Scientist: The target is a DUF192 domain-containing protein from Alphaproteobacteria, possibly just one domain of it: MVRYFIAALVACSAAASLTACTSGSQTDTQPSAKFVPLSIQTAAGEHKFTVEVARTPEEQERGLMFRTSLAGDRGMIFPYDPPRPASFWMKNTLIPLDMIFIRKDGTIARIADNTTPESLEPVQSGEPVAAVLELAGGRAAELGIAEGDTVSWTG

Our starting design is a 65-residue minibinder: QTKEERYRELMEFFKKAVASGQEIDFDVLMEIYELEKDMSDEFQREFRRALREYVKFMREKGLLQ

Co-folded model of the target and the binder:
């Protein structure tokens, strides 16, 4: 009973905590925040991102709720194991997002471009997917990311 | 303090911030959400309405992506 519409929320998480809130140090490490490198191979070349991973039902429910900004090289990935149809919405999501639906083989099945903030209308993957990637709205178009492009990430 | 009392306290704070054109901390919005998601539809609709007004203010001020 964990199949929910998943709202996107960007938690403004800094990478990692060694919890060295240091005197004068500016280095933060956040092992509890799951940031991973992710790349997308397109006809125009490779594009690299650092994305947060939403694994638990609670993390996936919160998503990118209440984010006021999302940098162009950041995002959130929502893995599914095993693959299943995904249904996403923009509940409590204040900024537009691109939703990228990724097959088990890493190819992009669908892109929902520049989704509407606060919309409760579900966006469907249309087929089973192994992950959903959310980027800043319009970013996929800006970089020429298209259906069939290959996404890889270590997580 | 009950969940409803805490919700009312935070919602009053949030509505005043919206009415006076002030930003609100992410943690306040998250706490309201964590309280209202298990409450009746009336509470949830109230929060979403206030949030839409806040988003309009934030967008008008150029404070959203």
């Amino acid at each position: 009973m964990v199949r929910y519409f998943i709202a996107a929320l960007v938690a403004c998480s800094a990478a990692a905590s060694l919890t060295a809130c240091t005197s004068g140090s500016q280095t933060d490490t956040q092992p509890s925040a799951k940031f991973v490198p992710l790349s997308i191979q397109t006809a125009a070349g490779e594009h690299k991102f650092t994305v947060e991973v939403a694994r638990t039902p609670e993390e996936q429910e919160r998503g990118l709720m209440f984010r006021t900004s999302l940098a162009g090289d950041r995002g959130m990935i929502f893995p599914y194991d095993p693959p299943r149809p995904a249904s996403f919405w923009m509940k409590n999501t204040l900024i537009p997002l691109d939703m990228i639906f990724i097959r088990k083989d890493g190819t992009i099945a669908r892109i929902a471009d520049n989704t509407t903030p606060e919309s409760l209308e579900p966006v469907q993957s249309g087929e089973p997917v192994a992950a959903v990637l959310e980027l800043a709205g319009g970013r996929a178009a800006e970089l020429g990311i298209a259906e069939g492009d290959t996404v890889s990430w270590t997580g | 303090q009950t969940k409803e009392e805490r919700y009312r306290e935070l919602m009053e704070f949030f509505k005043k911030a919206v009415a006076s054109g002030q930003e609100i901390d992410f943690d306040v919005l998250m706490e309201i959400y964590e309280l209202e998601k298990d409450m009746s539809d009336e509470f949830q609709r109230e929060f979403r309405r206030a949030l839409r007004e806040y988003v309009k203010f934030m967008r008008e001020k150029g404070l959203l992506q």

Where does it sit?

Colleague: Against the target's helical Glu61 and Arg62, and its loops around Phe66, Leu94 and Glu118. The structures and binding effects we discuss are all computed, and none has been tested experimentally.

Scientist: Where does the binder's leucine 51 to threonine variant land relative to the start?

Colleague: Below it, as predicted. Leu51, in the third helix, rests against the target's Phe66, Asn92, Leu94 and Glu118. Threonine only grazes Asn92 and Glu118, and the binder shifts. A polar side chain may suit that partly greasy patch poorly.

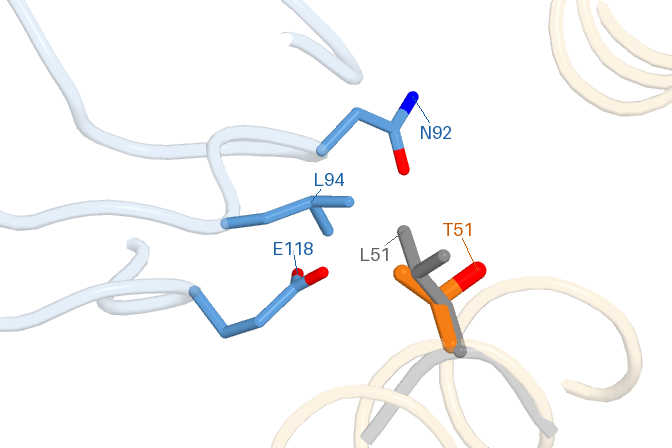
Leucine 51 to threonine near the target's Asn92, Leu94 and Glu118, with the old side chain gray, the new orange and target residues blue. Throughout, dashed lines are the polar contacts of just the one model drawn; the text follows the consensus of the predictions, so the two can differ.

Scientist: Before I order leucine 64 to threonine, does it hurt binding?

Colleague: Yes, predicted binding suffers badly. Leu64, in the binder's tail, lies against the target's Thr68 and Ile95. Threonine keeps only Ile95, and the binder's Gln65 loses its backbone hydrogen bond to Thr68. Leucine probably anchors the tail.

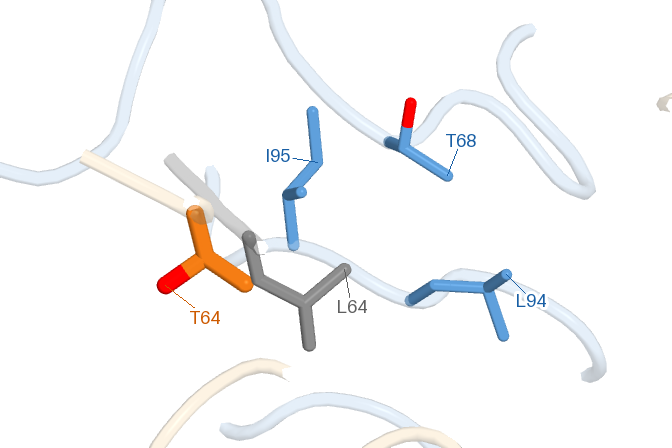
Leucine 64 to threonine, with the target's Thr68, Leu94 and Ile95.

Scientist: Does leucine 29 to phenylalanine gain or lose affinity?

Colleague: It loses a great deal of modeled affinity. Both side chains touch the target's Phe66 from the second helix, but the binder moves, suggesting the ring is too bulky there.

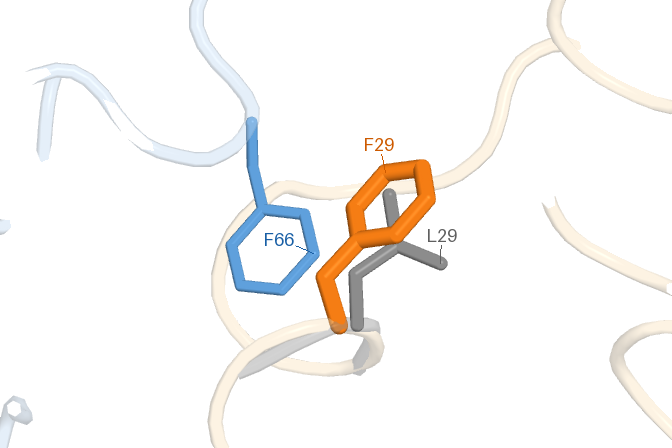
Leucine 29 to phenylalanine beside the target's Phe66.

Scientist: Where does methionine 30 to isoleucine land?

Colleague: Below the best design so far, by prediction. Both contact the target's Arg62 and Phe66, although the binder's Leu51 loses Glu118. The contacts offer no clear explanation.

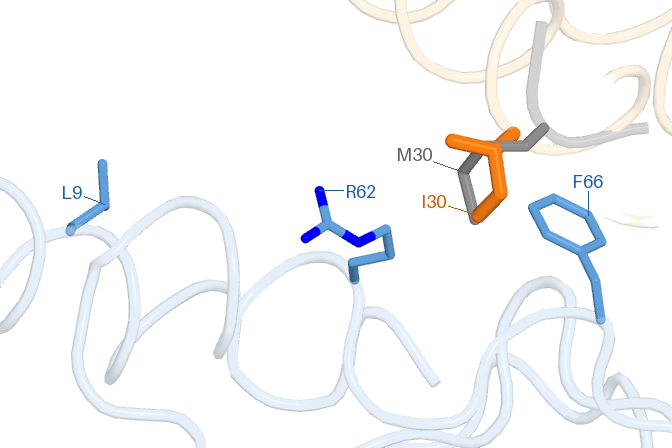
Methionine 30 to isoleucine, with the target's Arg62 and Phe66.

Scientist: Would tyrosine 33 to glutamate hurt binding?

Colleague: Yes, severely, in the model. Tyr33 hydrogen-bonds to the target's Glu61 and nestles against it, Met65 and Phe66. Glutamate retains only Phe66 as the binder repositions. Losing the ring and bringing negative charge near Glu61 probably both matter.

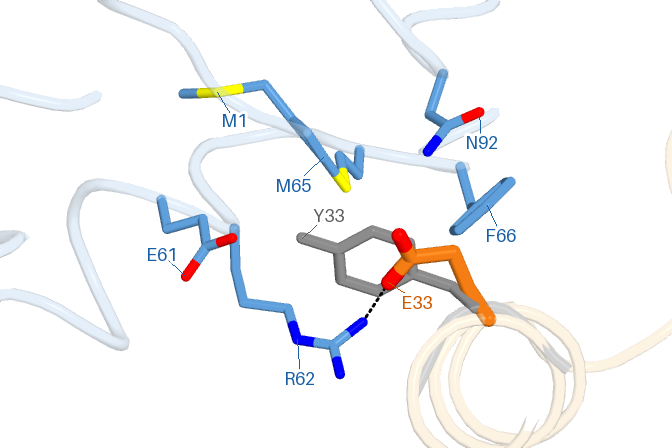
Tyrosine 33 to glutamate, with the target's Glu61, Met65 and Phe66.

Scientist: Does lysine 37 to leucine gain or lose affinity?

Colleague: It is predicted to lose affinity. Lys37 forms a salt bridge with the target's Glu61, whereas leucine makes no lasting contact. The charge pairing appears useful.

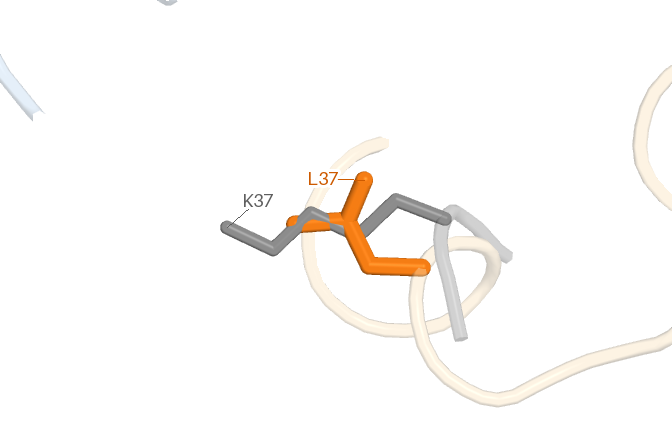
Lysine 37 to leucine, with no target residue close enough to draw.

Scientist: Where does leucine 64 to glutamine land?

Colleague: Far below the best design so far, as computed. Glutamine leaves the target's Ile95 and only brushes Thr68, and the tail's backbone hydrogen bond disappears again. Both polar replacements suggest this spot needs a hydrophobic side chain.

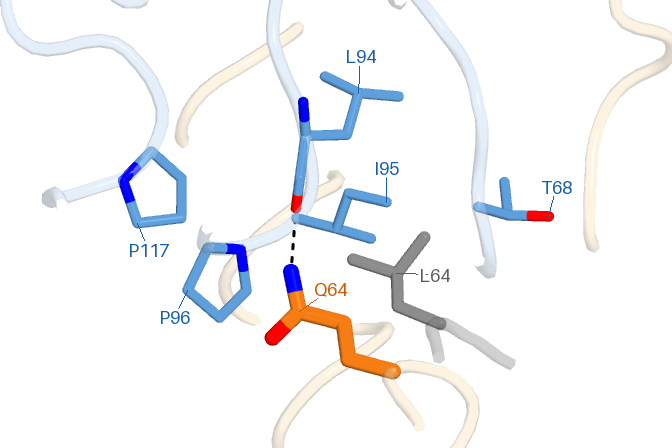
Leucine 64 to glutamine, with the target's Thr68, Leu94 and Ile95.

Scientist: Does combining phenylalanine 26 to leucine, lysine 37 to methionine and glutamine 65 to asparagine hurt?

Colleague: Yes, predicted binding falls sharply. Leucine still touches the target's Phe66, but methionine cannot form the Glu61 salt bridge. Asparagine preserves the backbone bond to Thr68 while losing Ser69. The cost can't be assigned to one replacement.

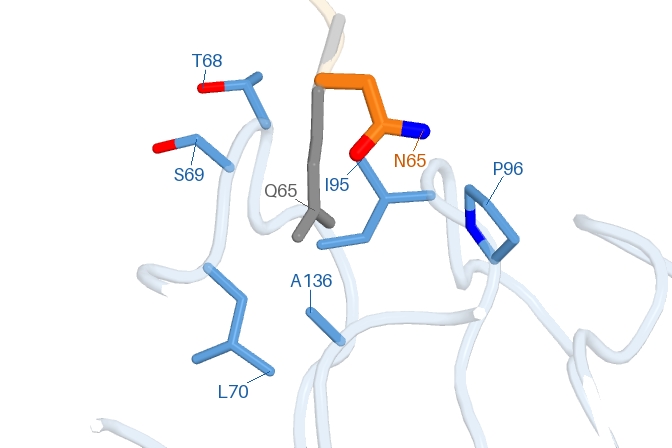
Glutamine 65 to asparagine, with the target's Thr68 and Ser69.

Scientist: Does glutamate 34 to methionine gain or lose affinity?

Colleague: It loses predicted affinity. Glu34 only skims the target's Arg62, and methionine has no stable partner. The binder shifts, taking its Met58 off the target's Thr68. Perhaps even a loose attraction between opposite charges helps.

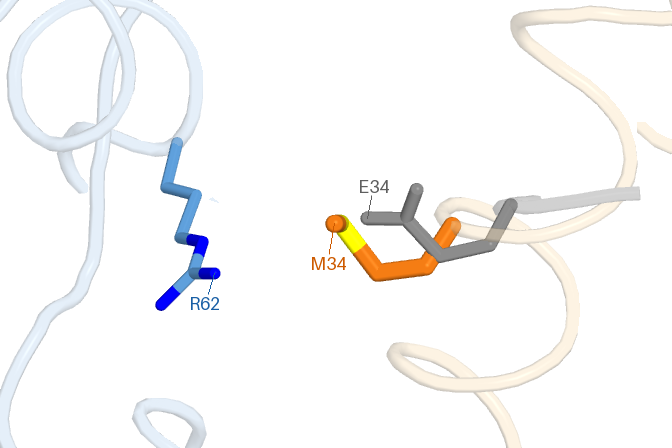
Glutamate 34 to methionine near the target's Arg62.

Scientist: Where does valine 55 to methionine land?

Colleague: On par in the prediction, so we keep the starting design. Methionine holds valine's contact with the target's Leu94 and reaches Pro117 and Glu118. However, the binder's Leu51 loses Glu118 and its Met58 loses Thr68, which may offset the gain.

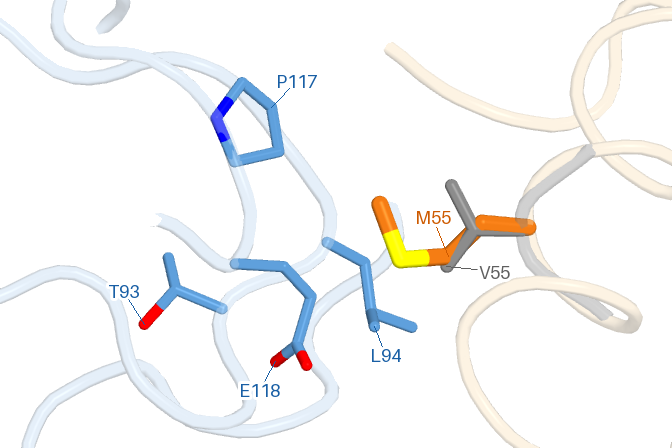
Valine 55 to methionine, with the target's Leu94, Pro117 and Glu118.

Scientist: Before I order arginine 52 to leucine, does it hurt?

Colleague: No, it is predicted to help, and this becomes the best design so far. Arg52 hardly meets the target's Glu118, while leucine settles against it. In the shifted pose, the binder's Arg48 leaves the target's like-charged Lys91 and engages Glu118 through a salt bridge and a hydrogen bond to its backbone. The binder's Leu64 also reaches Leu94. The benefit may therefore be largely indirect.

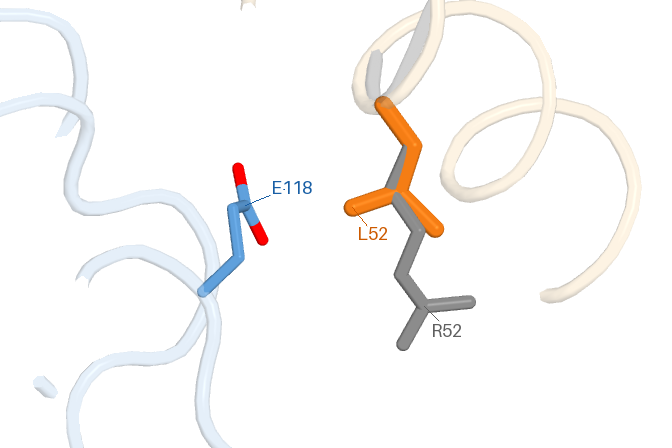
Arginine 52 to leucine beside the target's Glu118.

Scientist: With Leu52 carried forward, does arginine 48 to phenylalanine gain or lose affinity?

Colleague: It loses modeled affinity. The ring lies against the target's Glu118 and Leu120 but supplies neither of arginine's bonds to Glu118. Packing apparently cannot replace them.

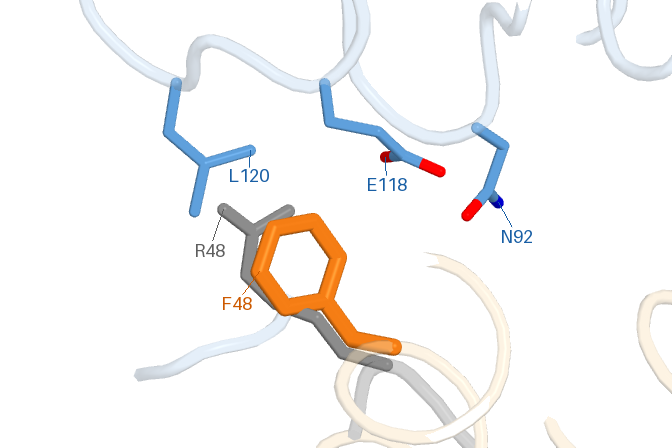
Arginine 48 to phenylalanine, with the target's Glu118 and Leu120.

Scientist: Where does the variant with aspartate 25 to phenylalanine, glutamate 34 to tyrosine and leucine 63 to histidine land?

Colleague: Far below the best design so far, in the prediction. These positions had little or no target contact. Now phenylalanine touches the target's Ala8, tyrosine hydrogen-bonds to Glu58 and Arg62, and histidine to Tyr4. Yet the pose moves, and the binder's Tyr33 stops packing against Glu61. New peripheral contacts may be disturbing the central fit, though no single replacement is isolated.

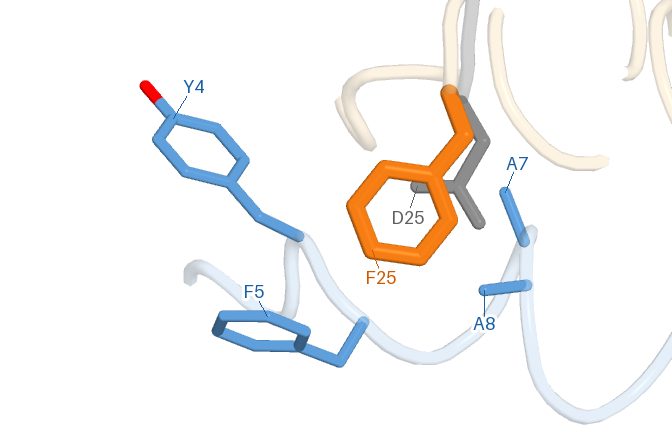
Aspartate 25 to phenylalanine, with the target's Tyr4, Phe5, Ala7 and Ala8.

Scientist: Would leucine 29 to glutamate, phenylalanine 47 to aspartate and leucine 64 to phenylalanine hurt together?

Colleague: Yes, the prediction is far worse, with no reliable placement of the binder, so the new contacts are unknown. Leu29 and Phe47 both bordered the target's Phe66, where charges are plausibly unwelcome. The tail replacement's share is unclear.

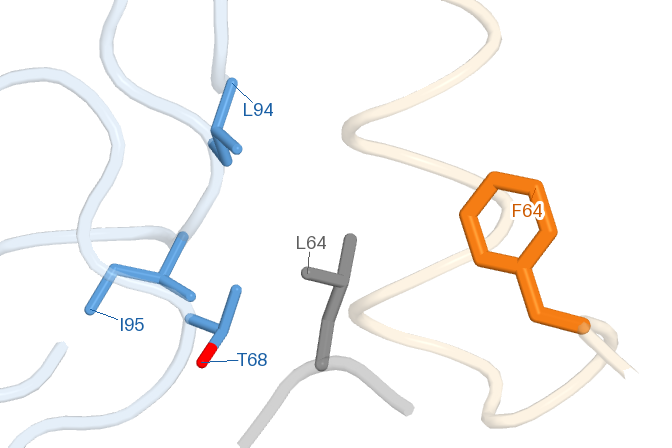
Leucine 64 to phenylalanine, overlaid on the earlier pose near the target's Thr68, Leu94 and Ile95.

Scientist: Does combining leucine 51 to valine, valine 55 to isoleucine and phenylalanine 57 to methionine gain or lose affinity?

Colleague: It gains predicted affinity and becomes the best design so far. Valine touches leucine's former partners only lightly but, unlike threonine, stays nonpolar. Isoleucine keeps the target's Leu94, and position 57 makes no regular contact either way. The binder's Tyr54 now meets Leu94, and its Arg48 adds packing against Glu118. The helix may seat better, but the credit belongs to the combination.

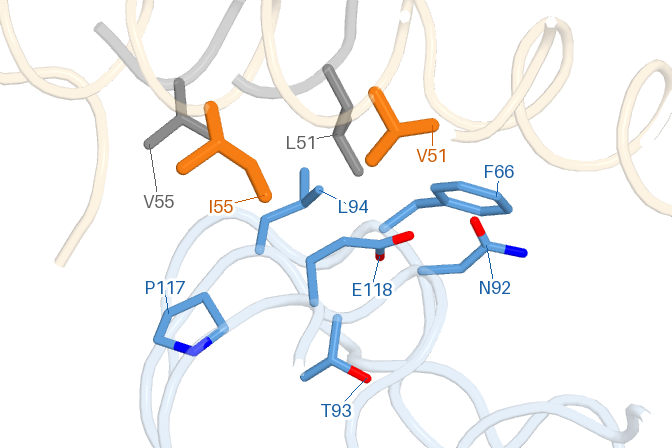
Leucine 51 to valine and valine 55 to isoleucine, with the target's Phe66, Asn92, Leu94 and Glu118.

Scientist: From there, where does methionine 58 to asparagine with leucine 64 to tyrosine and glutamine 65 to tryptophan land?

Colleague: Far lower, as modeled. Asparagine gives up a faint contact with the target's Thr68, and tyrosine keeps Thr68 and Ile95 but loses Leu94. Tryptophan trades Ser69 and the Thr68 backbone bond for a hydrogen bond to Leu94's backbone and contacts with Ile95, Pro96 and Pro117. Together they seem to displace the tail.

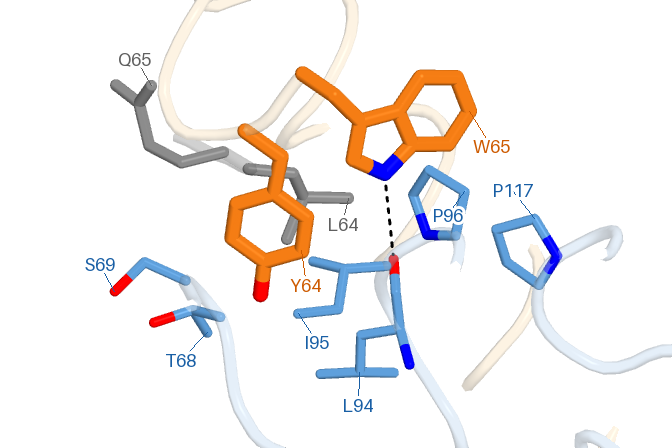
Glutamine 65 to tryptophan and leucine 64 to tyrosine, with the target's Thr68, Leu94, Ile95 and Pro117.

Scientist: Which design is best overall?

Colleague: The one carrying Val51, Leu52, Ile55 and Met57, predicted to bind far better than the start, with a confidently modeled interface: QTKEERYRELMEFFKKAVASGQEIDFDVLMEIYELEKDMSDEFQREFRRAVLEYIKMMREKGLLQ

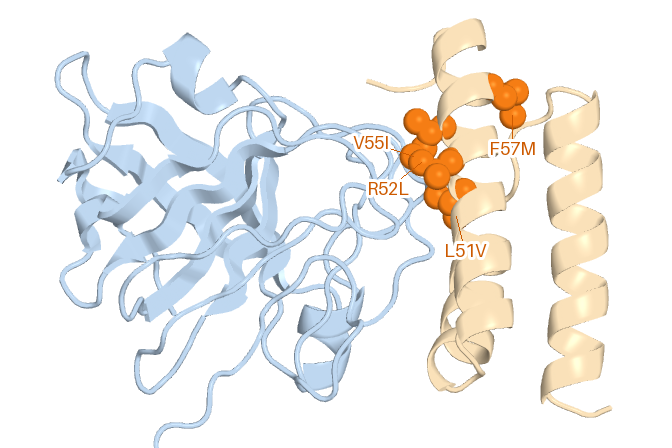
The final complex, with the target pale blue, the binder pale orange and the changed side chains as orange spheres.

Scientist: What does this target want from a binder?

Colleague: The predictions favor surrounding its Phe66 with the binder's hydrophobic Phe26, Leu29, Met30 and Phe47. Its Glu61 suits Tyr33's hydroxyl and Lys37's positive charge, while its Glu118 suits Arg48 with nonpolar Leu52 alongside. Its Leu94 takes packing from Tyr54, Ile55 and Leu64, with position 51 nearby kept nonpolar. Leu64 also covers the target's Thr68 and Ile95, next to Gln65's backbone bond.

They disfavor polar side chains at binder position 64, a ring at 29, an acid at 33, and removing the charges at 34, 37 or 48. Extra contacts at the edges bring no predicted benefit when this central arrangement slips.